The target was a methylated-DNA--[protein]-cysteine S-methyltransferase from Pseudomonadota.

Target sequence: MTARRSAHRIEENPAIQAIWDVVAQIPAGTVSTYGDVARAAGLPGRARQAGYALKHTPDGLHLPWHRVVGAGGKIVFPPGSSAFREQARRLRAEGVKVENGRVPRSALRLERLRGD

Starting antibody Fv, numbered sequentially along each chain: VH: EVQLQQSGPELVQPGASVKISCKTSGYIFTGYLMHWVKQSHGKSLEWIGGIYPFDGKTSYKQSFKDKATLTVDKSSSTAYMELNSLTSEDSAVYYCATQKLNYWGQGTLVTVSA VL: DILLTQSPAILSVSPGERVSFSCRASQSIGRLLHWFQQRINGSPRLLIEYASTLASGIPSRFSGSGSGTDFTLTINSVESEDIADYYCQQRKSKPLTFGSGTKLEIK

Modelled complex:
């Protein structure tokens, strides 16, 4: 009962919707951090809330959740998990290097500059 | 400014195929999913599917899987939709639209003559 | 597929009147309901995202409300340029679906 209420509340929460809108605008071949996504959504300091929002992405929004990484370019899923492999696969398909569970810092800066 | 310019109207015979183009400018084409939408005369909008230009991955509404083929040409920032085995049921205006559905092409009228 | 039912099919009002468009979803979609305007011979135009967020460049006389299954688009003072068809669309799941539309006529 309560789990269903939680999922329903996420889809009705304006803060979550703001995070989804920011993520939807990240172009292929670029990445952002959870902190930067939260800041751009008007929620500075709410990196964990951005993570929670991305865990519950609606299929119909086509959100590029894989373009969001942790501080220092870290893929936050456990290494060897299916989620880790899927994120790495999608990033590599977009030309983003993934080495030792991280997107290199230079690639993050370079790709953000190109997106300008 | 974002622009989506579609190819002109098509008058075709039943059984033929048609390929509609959607040339884009003003945004990073490869960065976002492109939608295709059908509108039959006097009827609502119907989502056909979408294509992700970077890797060509597609998703289709089930009723369009055997009717429509979505492709892209990254070098010209152009999306394409091919409709095969045309019947009168395929006569409609077809639109391309950006991922958020906030920019739309002008539409391409396809008329399948009986 | 998520079915969206719009009512009525036709709204006929005088200039300056307040008008409301109804959209009902066959299952809960949270606030993942968007609204479009389509003028005669025009392409669809995004009006409202997430049930109530006004899209860029849309006049403030447009507003949206609702969540779950019942949604409303409102024009608080209708203008002649608002003559159009209005469609709701859900973004919860694929395939994306639109309502059947409501035609707005000005007397």
């Amino acid at each position: 009962m309560t789990a269903r209420r939680s999922a329903h509340r996420i889809e009705e929460n304006p803060a979550i919707q703001a995070i989804w809108d920011v993520v939807a605008q990240i172009p292929a071949g670029t990445v952002s951090t959870y902190g930067d996504v939260a800041r751009a959504a008007g929620l500075p300091g709410r990196a964990r809330q951005a993570g929670y929002a991305l865990k519950h992405t609606p299929d119909g929004l086509h959100l590029p959740w894989h373009r969001v990484v942790g501080a220092g370019g870290k893929i936050v899923f456990p290494p060897g998990s299916s989620a880790f492999r899927e994120q790495a696969r999608r990033l590599r398909a977009e030309g983003v290097k993934v080495e030792n569970g991280r997107v290199p810092r230079s690639a993050l800066r370079l790709e953000r500059l190109r997106g300008d | 400014e974002v622009q989506l310019q579609q190819s002109g109207p098509e008058l075709v015979q039943p059984g033929a195929s048609v390929k509609i183009s959607c040339k884009t400018s003003g945004y990073i084409f490869t960065g976002y999913l492109m939608h295709w939408v059908k509108q039959s005369h006097g009827k609502s909008l119907e989502w056909i599917g979408g294509i992700y230009p970077f890797d060509g991955k597609t998703s289709y509404k089930q009723s369009f899987k055997d009717k429509a083929t979505l492709t892209v040409d990254k070098s010209s920032s152009t999306a394409y939709m091919e409709l095969n085995s045309l019947t009168s049921e395929d006569s409609a205006v077809y639109y391309c639209a950006t991922q958020k559905l906030n920019y739309w092409g002008q539409g391409t009228l396809v008329t399948v003559s009986a | 597929d998520i079915l969206l039912t719009q009512s009525p099919a036709i709204l006929s009002v005088s200039p300056g009147e307040r008008v409301s468009f109804s959209c009902r979803a066959s299952q809960s979609i949270g606030r993942l309901l968007h609204w479009f305007q389509q003028r005669i011979n025009g392409s669809p135009r995004l009006l409202i995202e997430y049930a109530s967020t006004l899209a860029s460049g849309i006049p403030s006389r447009f507003s949206g409300s609702g969540s779950g299954t019942d949604f409303t688009l409102t024009i608080n003072s209708v203008e002649s340029e608002d003559i159009a068809d209005y469609y709701c669309q859900q973004r919860k799941s694929k395939p994306l679906t639109f309502g059947s539309g409501t035609k707005l006529e000005i007397k």

Nothing here was measured; the structures and binding effects are all computational predictions.

## Heavy-chain Y32S with light-chain R31E

The interface after heavy-chain Y32S and light-chain R31E was predicted to be far less stable. The tyrosine had hydrogen-bonded to the target's Q25 backbone and rested against Q25 and P27. The arginine had lain against target E12 and Q17, sharing a backbone hydrogen bond with E11. The variant could not be placed reliably, so we can only suspect the loss of a ring, or a new acid beside two target glutamates. The starting design remained our template.

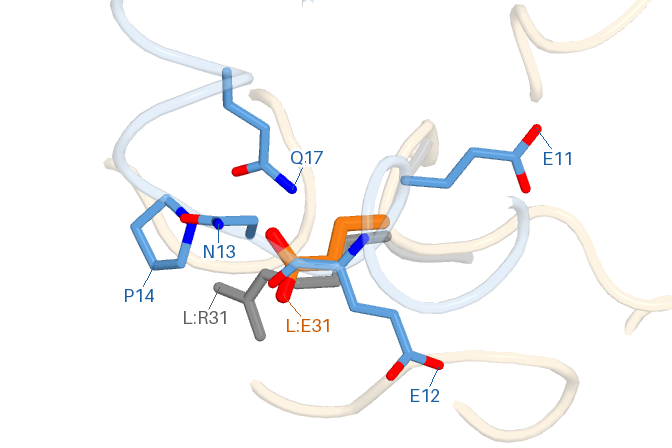
Light-chain R31E, laid onto the template's pose near target E11, E12 and Q17, with the old side chain gray, the new one orange and the target blue. These views use one predicted model apiece and draw its polar contacts as dashes; some don't hold up in repeat predictions, and the text doesn't count them.

## Heavy-chain Q99W

Heavy-chain Q99W was, by prediction, an affinity-reducing change. In CDR-H3, the glutamine had hydrogen-bonded to the backbone of target A24. Tryptophan merely leaned on that alanine, which probably did not repay the lost bond. The template stayed.

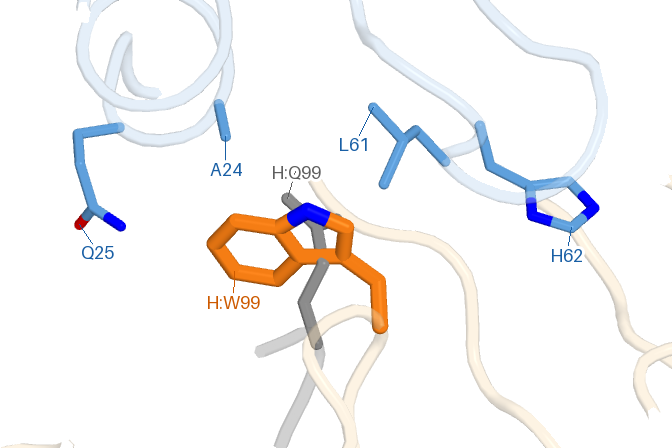
Heavy-chain Q99W beside target A24, Q25, L61 and H62.

## Heavy-chain G31E with light-chain Y50G

The computed verdict on heavy-chain G31E with light-chain Y50G was sharply reduced binding. The glycine's backbone had hydrogen-bonded to target R67, and the tyrosine had covered target Q17 and L61. No dependable pose emerged. Crowding at the first site or a gap at the second could have been responsible, and we kept neither mutation.

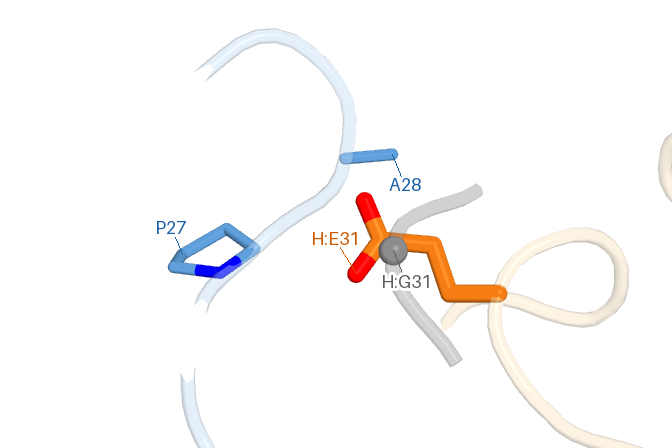
Heavy-chain G31E near target P27 and A28.

## Light-chain R91M

The model suggested that light-chain R91M left affinity higher than before. This CDR-L3 residue gave up a hydrogen bond to the target's G60 backbone, but kept its backbone bond and side-chain contact with L61. An uncharged, flexible methionine plausibly made a better neighbor for leucine.

Other things moved too. Heavy-chain Y52 and F54 reached target H62 and R90, respectively, and light-chain K94 gained a backbone bond to D59. Two like-charge pairings eased, while light-chain R31 lost its bond to E11. This variant became the template.

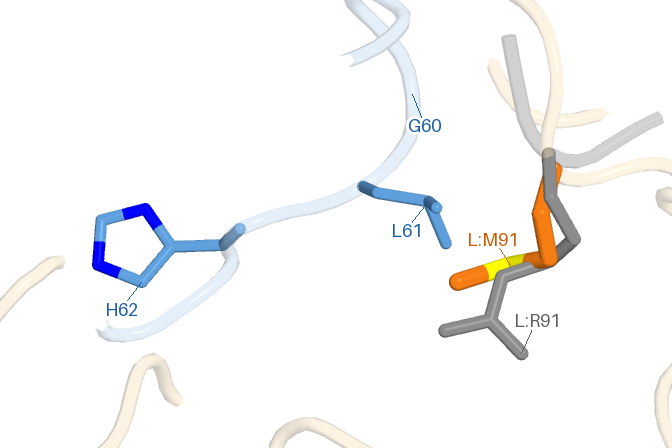
Light-chain R91M beside target G60, L61 and H62.

## Heavy-chain F54H

Under heavy-chain F54H, predicted affinity went down. The CDR-H2 phenylalanine had lain against target R89, R90 and A93. Histidine sat by A28 and E94 instead, and the whole pose shifted, rearranging the CDR-H1 contacts. Perhaps the smaller, more polar ring held those long arginine side chains less well. We kept phenylalanine.

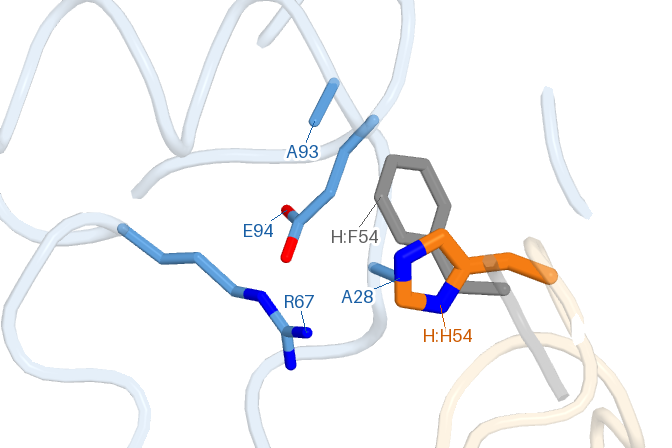
Heavy-chain F54H near target A28, R67, A93 and E94, with the old binder laid onto the new pose.

## Heavy-chain T30I

Now, when it came to heavy-chain T30I, modelled binding got better. Threonine in CDR-H1 had hydrogen-bonded to the backbone of target A93, whereas isoleucine nestled against A93 and E94. So here, trading a hydrogen bond for nonpolar contact paid off, perhaps because water competes so well for a hydroxyl. T30I joined the template.

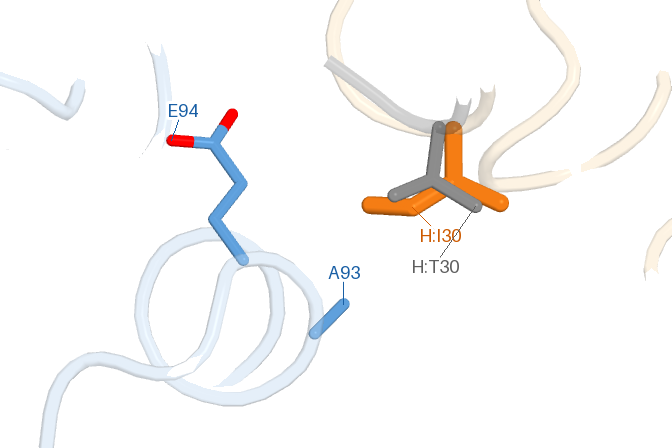
Heavy-chain T30I beside target A93 and E94.

## Heavy-chain Y32D with light-chain G30Y

With heavy-chain Y32D and light-chain G30Y, the computed interface was plausibly more stable. The heavy-chain tyrosine had by now been touching target A28 and bonding to its backbone; aspartate formed a salt bridge with R67 instead. In CDR-L1, glycine had only grazed target E11, E12 and Q17, but tyrosine spread across all three and W20.

Elsewhere, light-chain T53 gained a hydrogen bond to target D21, and light-chain K92 lost its salt bridge to E11. Both mutations made chemical sense, and we cannot divide the credit. Both entered the template.

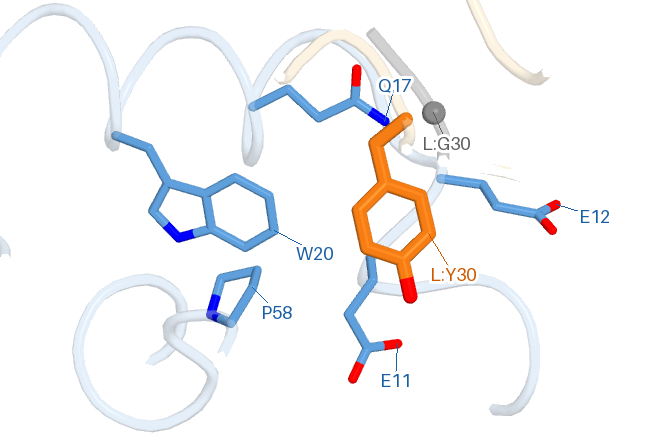
Light-chain G30Y among target E11, E12, Q17, W20 and P58.

## Heavy-chain L33T with light-chain Y30N

Together, heavy-chain L33T and light-chain Y30N were predicted to be a strongly affinity-reducing change. Leucine had pressed against target H62, which threonine scarcely reached. Asparagine only brushed Q17 and W20 on the patch the tyrosine had covered. Heavy-chain Y52 also left H62. Shrinking side chains in both chains probably loosened the fit, and the template stood.

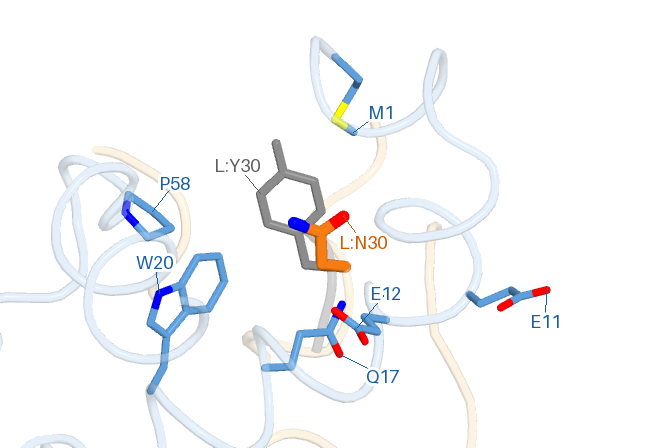
Light-chain Y30N near target E11, E12, Q17 and W20.

## Light-chain K92P with L96F

For light-chain K92P with L96F, the model's verdict was greatly reduced binding. K92 had made backbone hydrogen bonds with target D59 and G60. Proline touched P58 and kept only the G60 bond, while phenylalanine met G60 just as leucine had. Light-chain M91 and K94 lost their backbone bonds as well.

Remember that proline has no amide hydrogen and restricts the backbone. It may have disrupted this pairing of loops, although the bulkier phenylalanine could have contributed. Neither was kept.

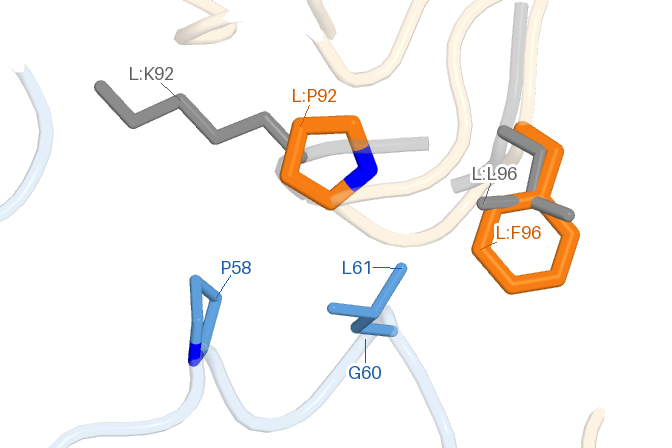
Light-chain K92P and L96F beside target P58, G60 and L61.

## Light-chain K94E

The model suggested that light-chain K94E lowered affinity. Lysine had rested on target D59 and bonded to it through the backbone. Glutamate abandoned both contacts for a hydrogen bond to H62, and heavy-chain Y52 and Q99 stopped resting on that histidine. Putting an acid near D59 may have unsettled the neighborhood. Lysine stayed.

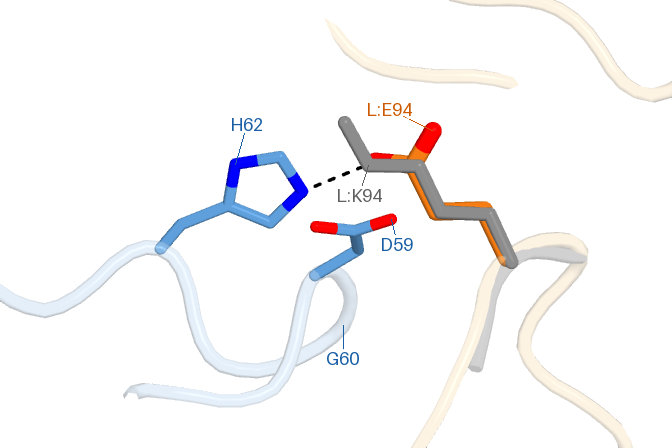
Light-chain K94E near target D59, G60 and H62.

## Heavy-chain F54Y

Under heavy-chain F54Y, computed affinity held about steady. Tyrosine preserved the contacts with target R89, R90 and A93, and added contact and a hydrogen bond with E86. Heavy-chain D55 also no longer sat close to that like-charged E86. These apparent gains brought no clear benefit, suggesting that the six-membered ring did the useful work. The template kept phenylalanine.

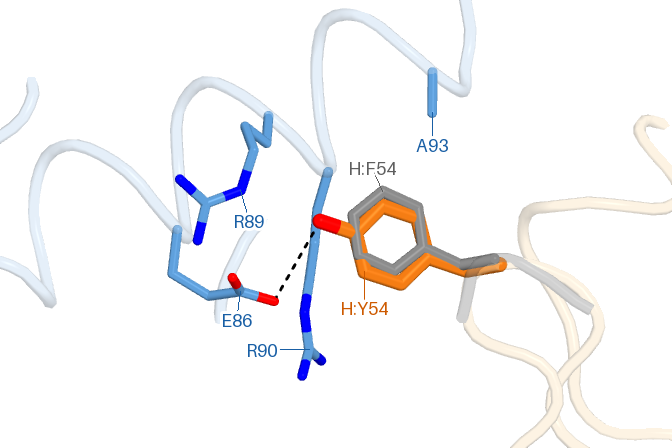
Heavy-chain F54Y among target E86, R89, R90 and A93.

## Light-chain Y30F

As for light-chain Y30F, predicted binding stayed about where it was. Phenylalanine covered the same target residues, E11, E12, Q17 and W20, so the hydroxyl seemed dispensable. With nothing gained, the template retained tyrosine.

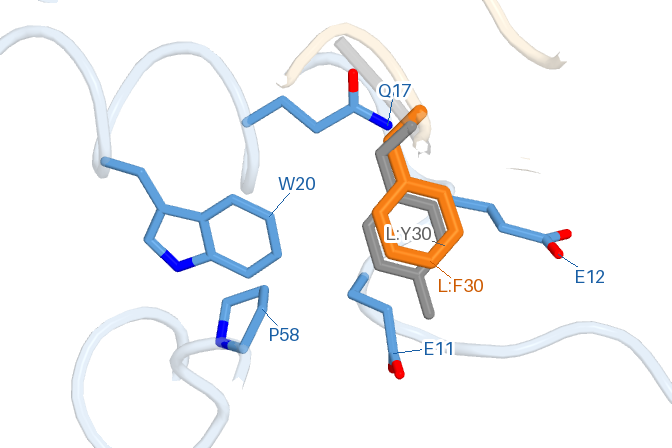
Light-chain Y30F among target E11, E12, Q17, W20 and P58.

## Heavy-chain D32K with light-chain Y50I

After heavy-chain D32K and light-chain Y50I, the modelled interface was much less stable. The aspartate had paired with target R67, and the CDR-L2 tyrosine had now been lying on D21 and A24. The variant had no trustworthy pose. Lysine facing arginine would be expected to repel, but a ring was removed at the same time, so the cause remained open. We left the template alone.

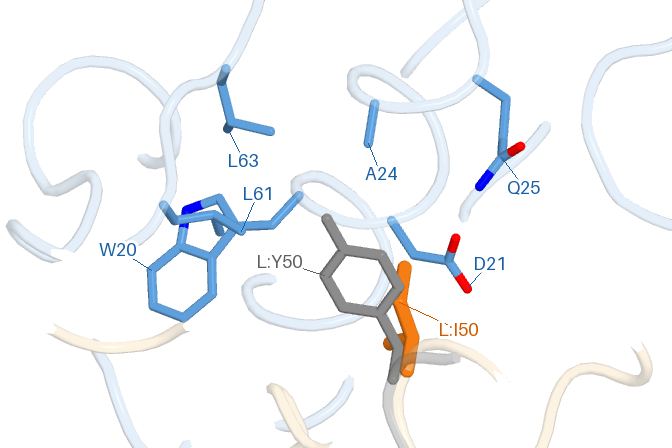
Light-chain Y50I, laid onto the template's pose near target W20, D21, A24 and Q25.

## Light-chain Y30S with R31Y

The variant with light-chain Y30S and R31Y came out of the computation as affinity-reducing. Serine touched target E11 and E12 and bonded to the E11 backbone, but no longer reached Q17 or W20. At position 31, tyrosine still touched Q17 but lacked the backbone bond seen with arginine. Light-chain K92 recovered its E11 salt bridge while losing its D59 bond. Moving the ring one position along apparently could not replace its coverage of W20, and we kept neither mutation.

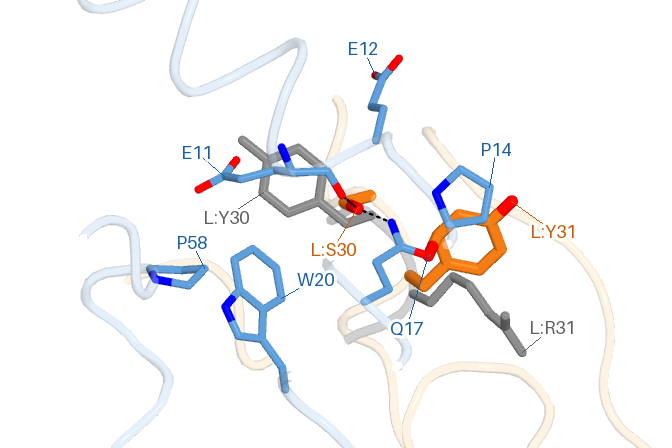
Light-chain Y30S and R31Y near target E11, E12, Q17 and W20.

## Light-chain K94N

The predicted verdict on light-chain K94N was reduced binding. Asparagine kept the backbone bond to target D59 but no longer lay against it. Light-chain R31 also lost packing on Q17, and T53 its bond to D21. Since even a neutral replacement fell short, repulsion alone could not explain this position; lysine's length or positive charge probably helped. It remained in the template.

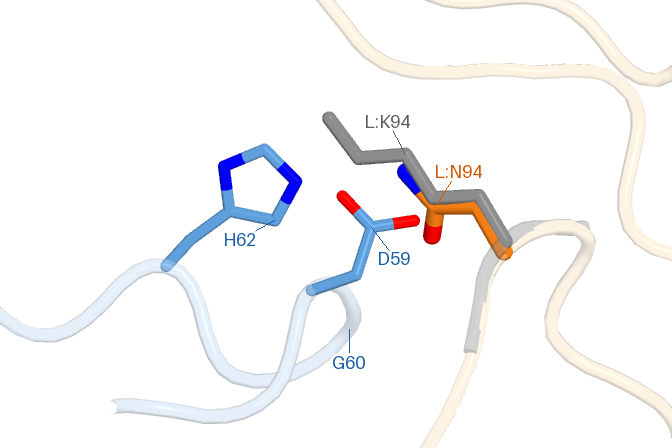
Light-chain K94N near target D59, G60 and H62.

## Light-chain R31T

The model suggested that light-chain R31T left affinity roughly where it was. Threonine preserved the backbone bond to target Q17 and replaced arginine's packing with another hydrogen bond to it. A long, positive side chain was apparently unnecessary here. The template was unchanged.

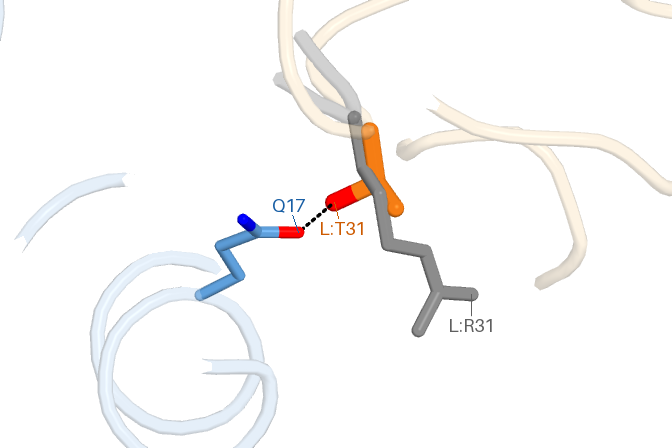
Light-chain R31T beside target Q17.

## What the target wanted

The best design carried heavy-chain T30I and Y32D with light-chain G30Y and R91M. It was predicted to bind far better than the start, with a confidently modelled interface.

Final sequence: VH: EVQLQQSGPELVQPGASVKISCKTSGYIFIGDLMHWVKQSHGKSLEWIGGIYPFDGKTSYKQSFKDKATLTVDKSSSTAYMELNSLTSEDSAVYYCATQKLNYWGQGTLVTVSA VL: DILLTQSPAILSVSPGERVSFSCRASQSIYRLLHWFQQRINGSPRLLIEYASTLASGIPSRFSGSGSGTDFTLTINSVESEDIADYYCQQMKSKPLTFGSGTKLEIK

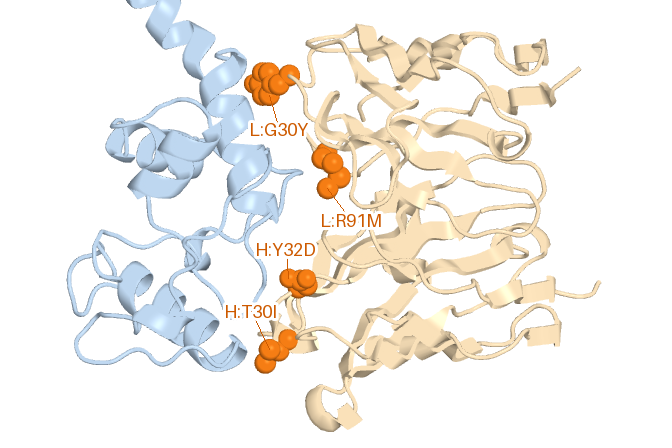
The whole final complex, with the target pale blue, the binder pale orange and the side chains that differ from the start as orange spheres.

So, what did the predictions favor? In the light chain, they favored an aromatic ring at 30, tyrosine or phenylalanine, spanning target E11, E12, Q17 and W20. Next door at 31, arginine or threonine served, both keeping the backbone bond to Q17. CDR-L3 did best with methionine at 91 against L61, lysine at 94 against D59, and intact backbone bonds from 91, 92 and 94 to the target's D59–L61 loop.

In the heavy chain, they favored nonpolar isoleucine at 30 against A93, phenylalanine or tyrosine at 54 against R89, R90 and A93, and glutamine at 99, which ended up bonded to the H62 backbone. Aspartate at 32 facing R67, glycine at 31 and leucine at 33 on H62 also belonged to the preferred interface, as did light-chain Y50 on D21 and A24, though these were only ever changed in pairs.

The predictions argued against histidine at heavy-chain 54, tryptophan at heavy-chain 99, and glutamate or asparagine at light-chain 94. On paired evidence, they also discouraged small residues at light-chain 30, proline at light-chain 92 and a positive charge facing R67. An extra hydrogen bond was not enough by itself: the favored designs combined close side-chain coverage with preserved backbone pairing.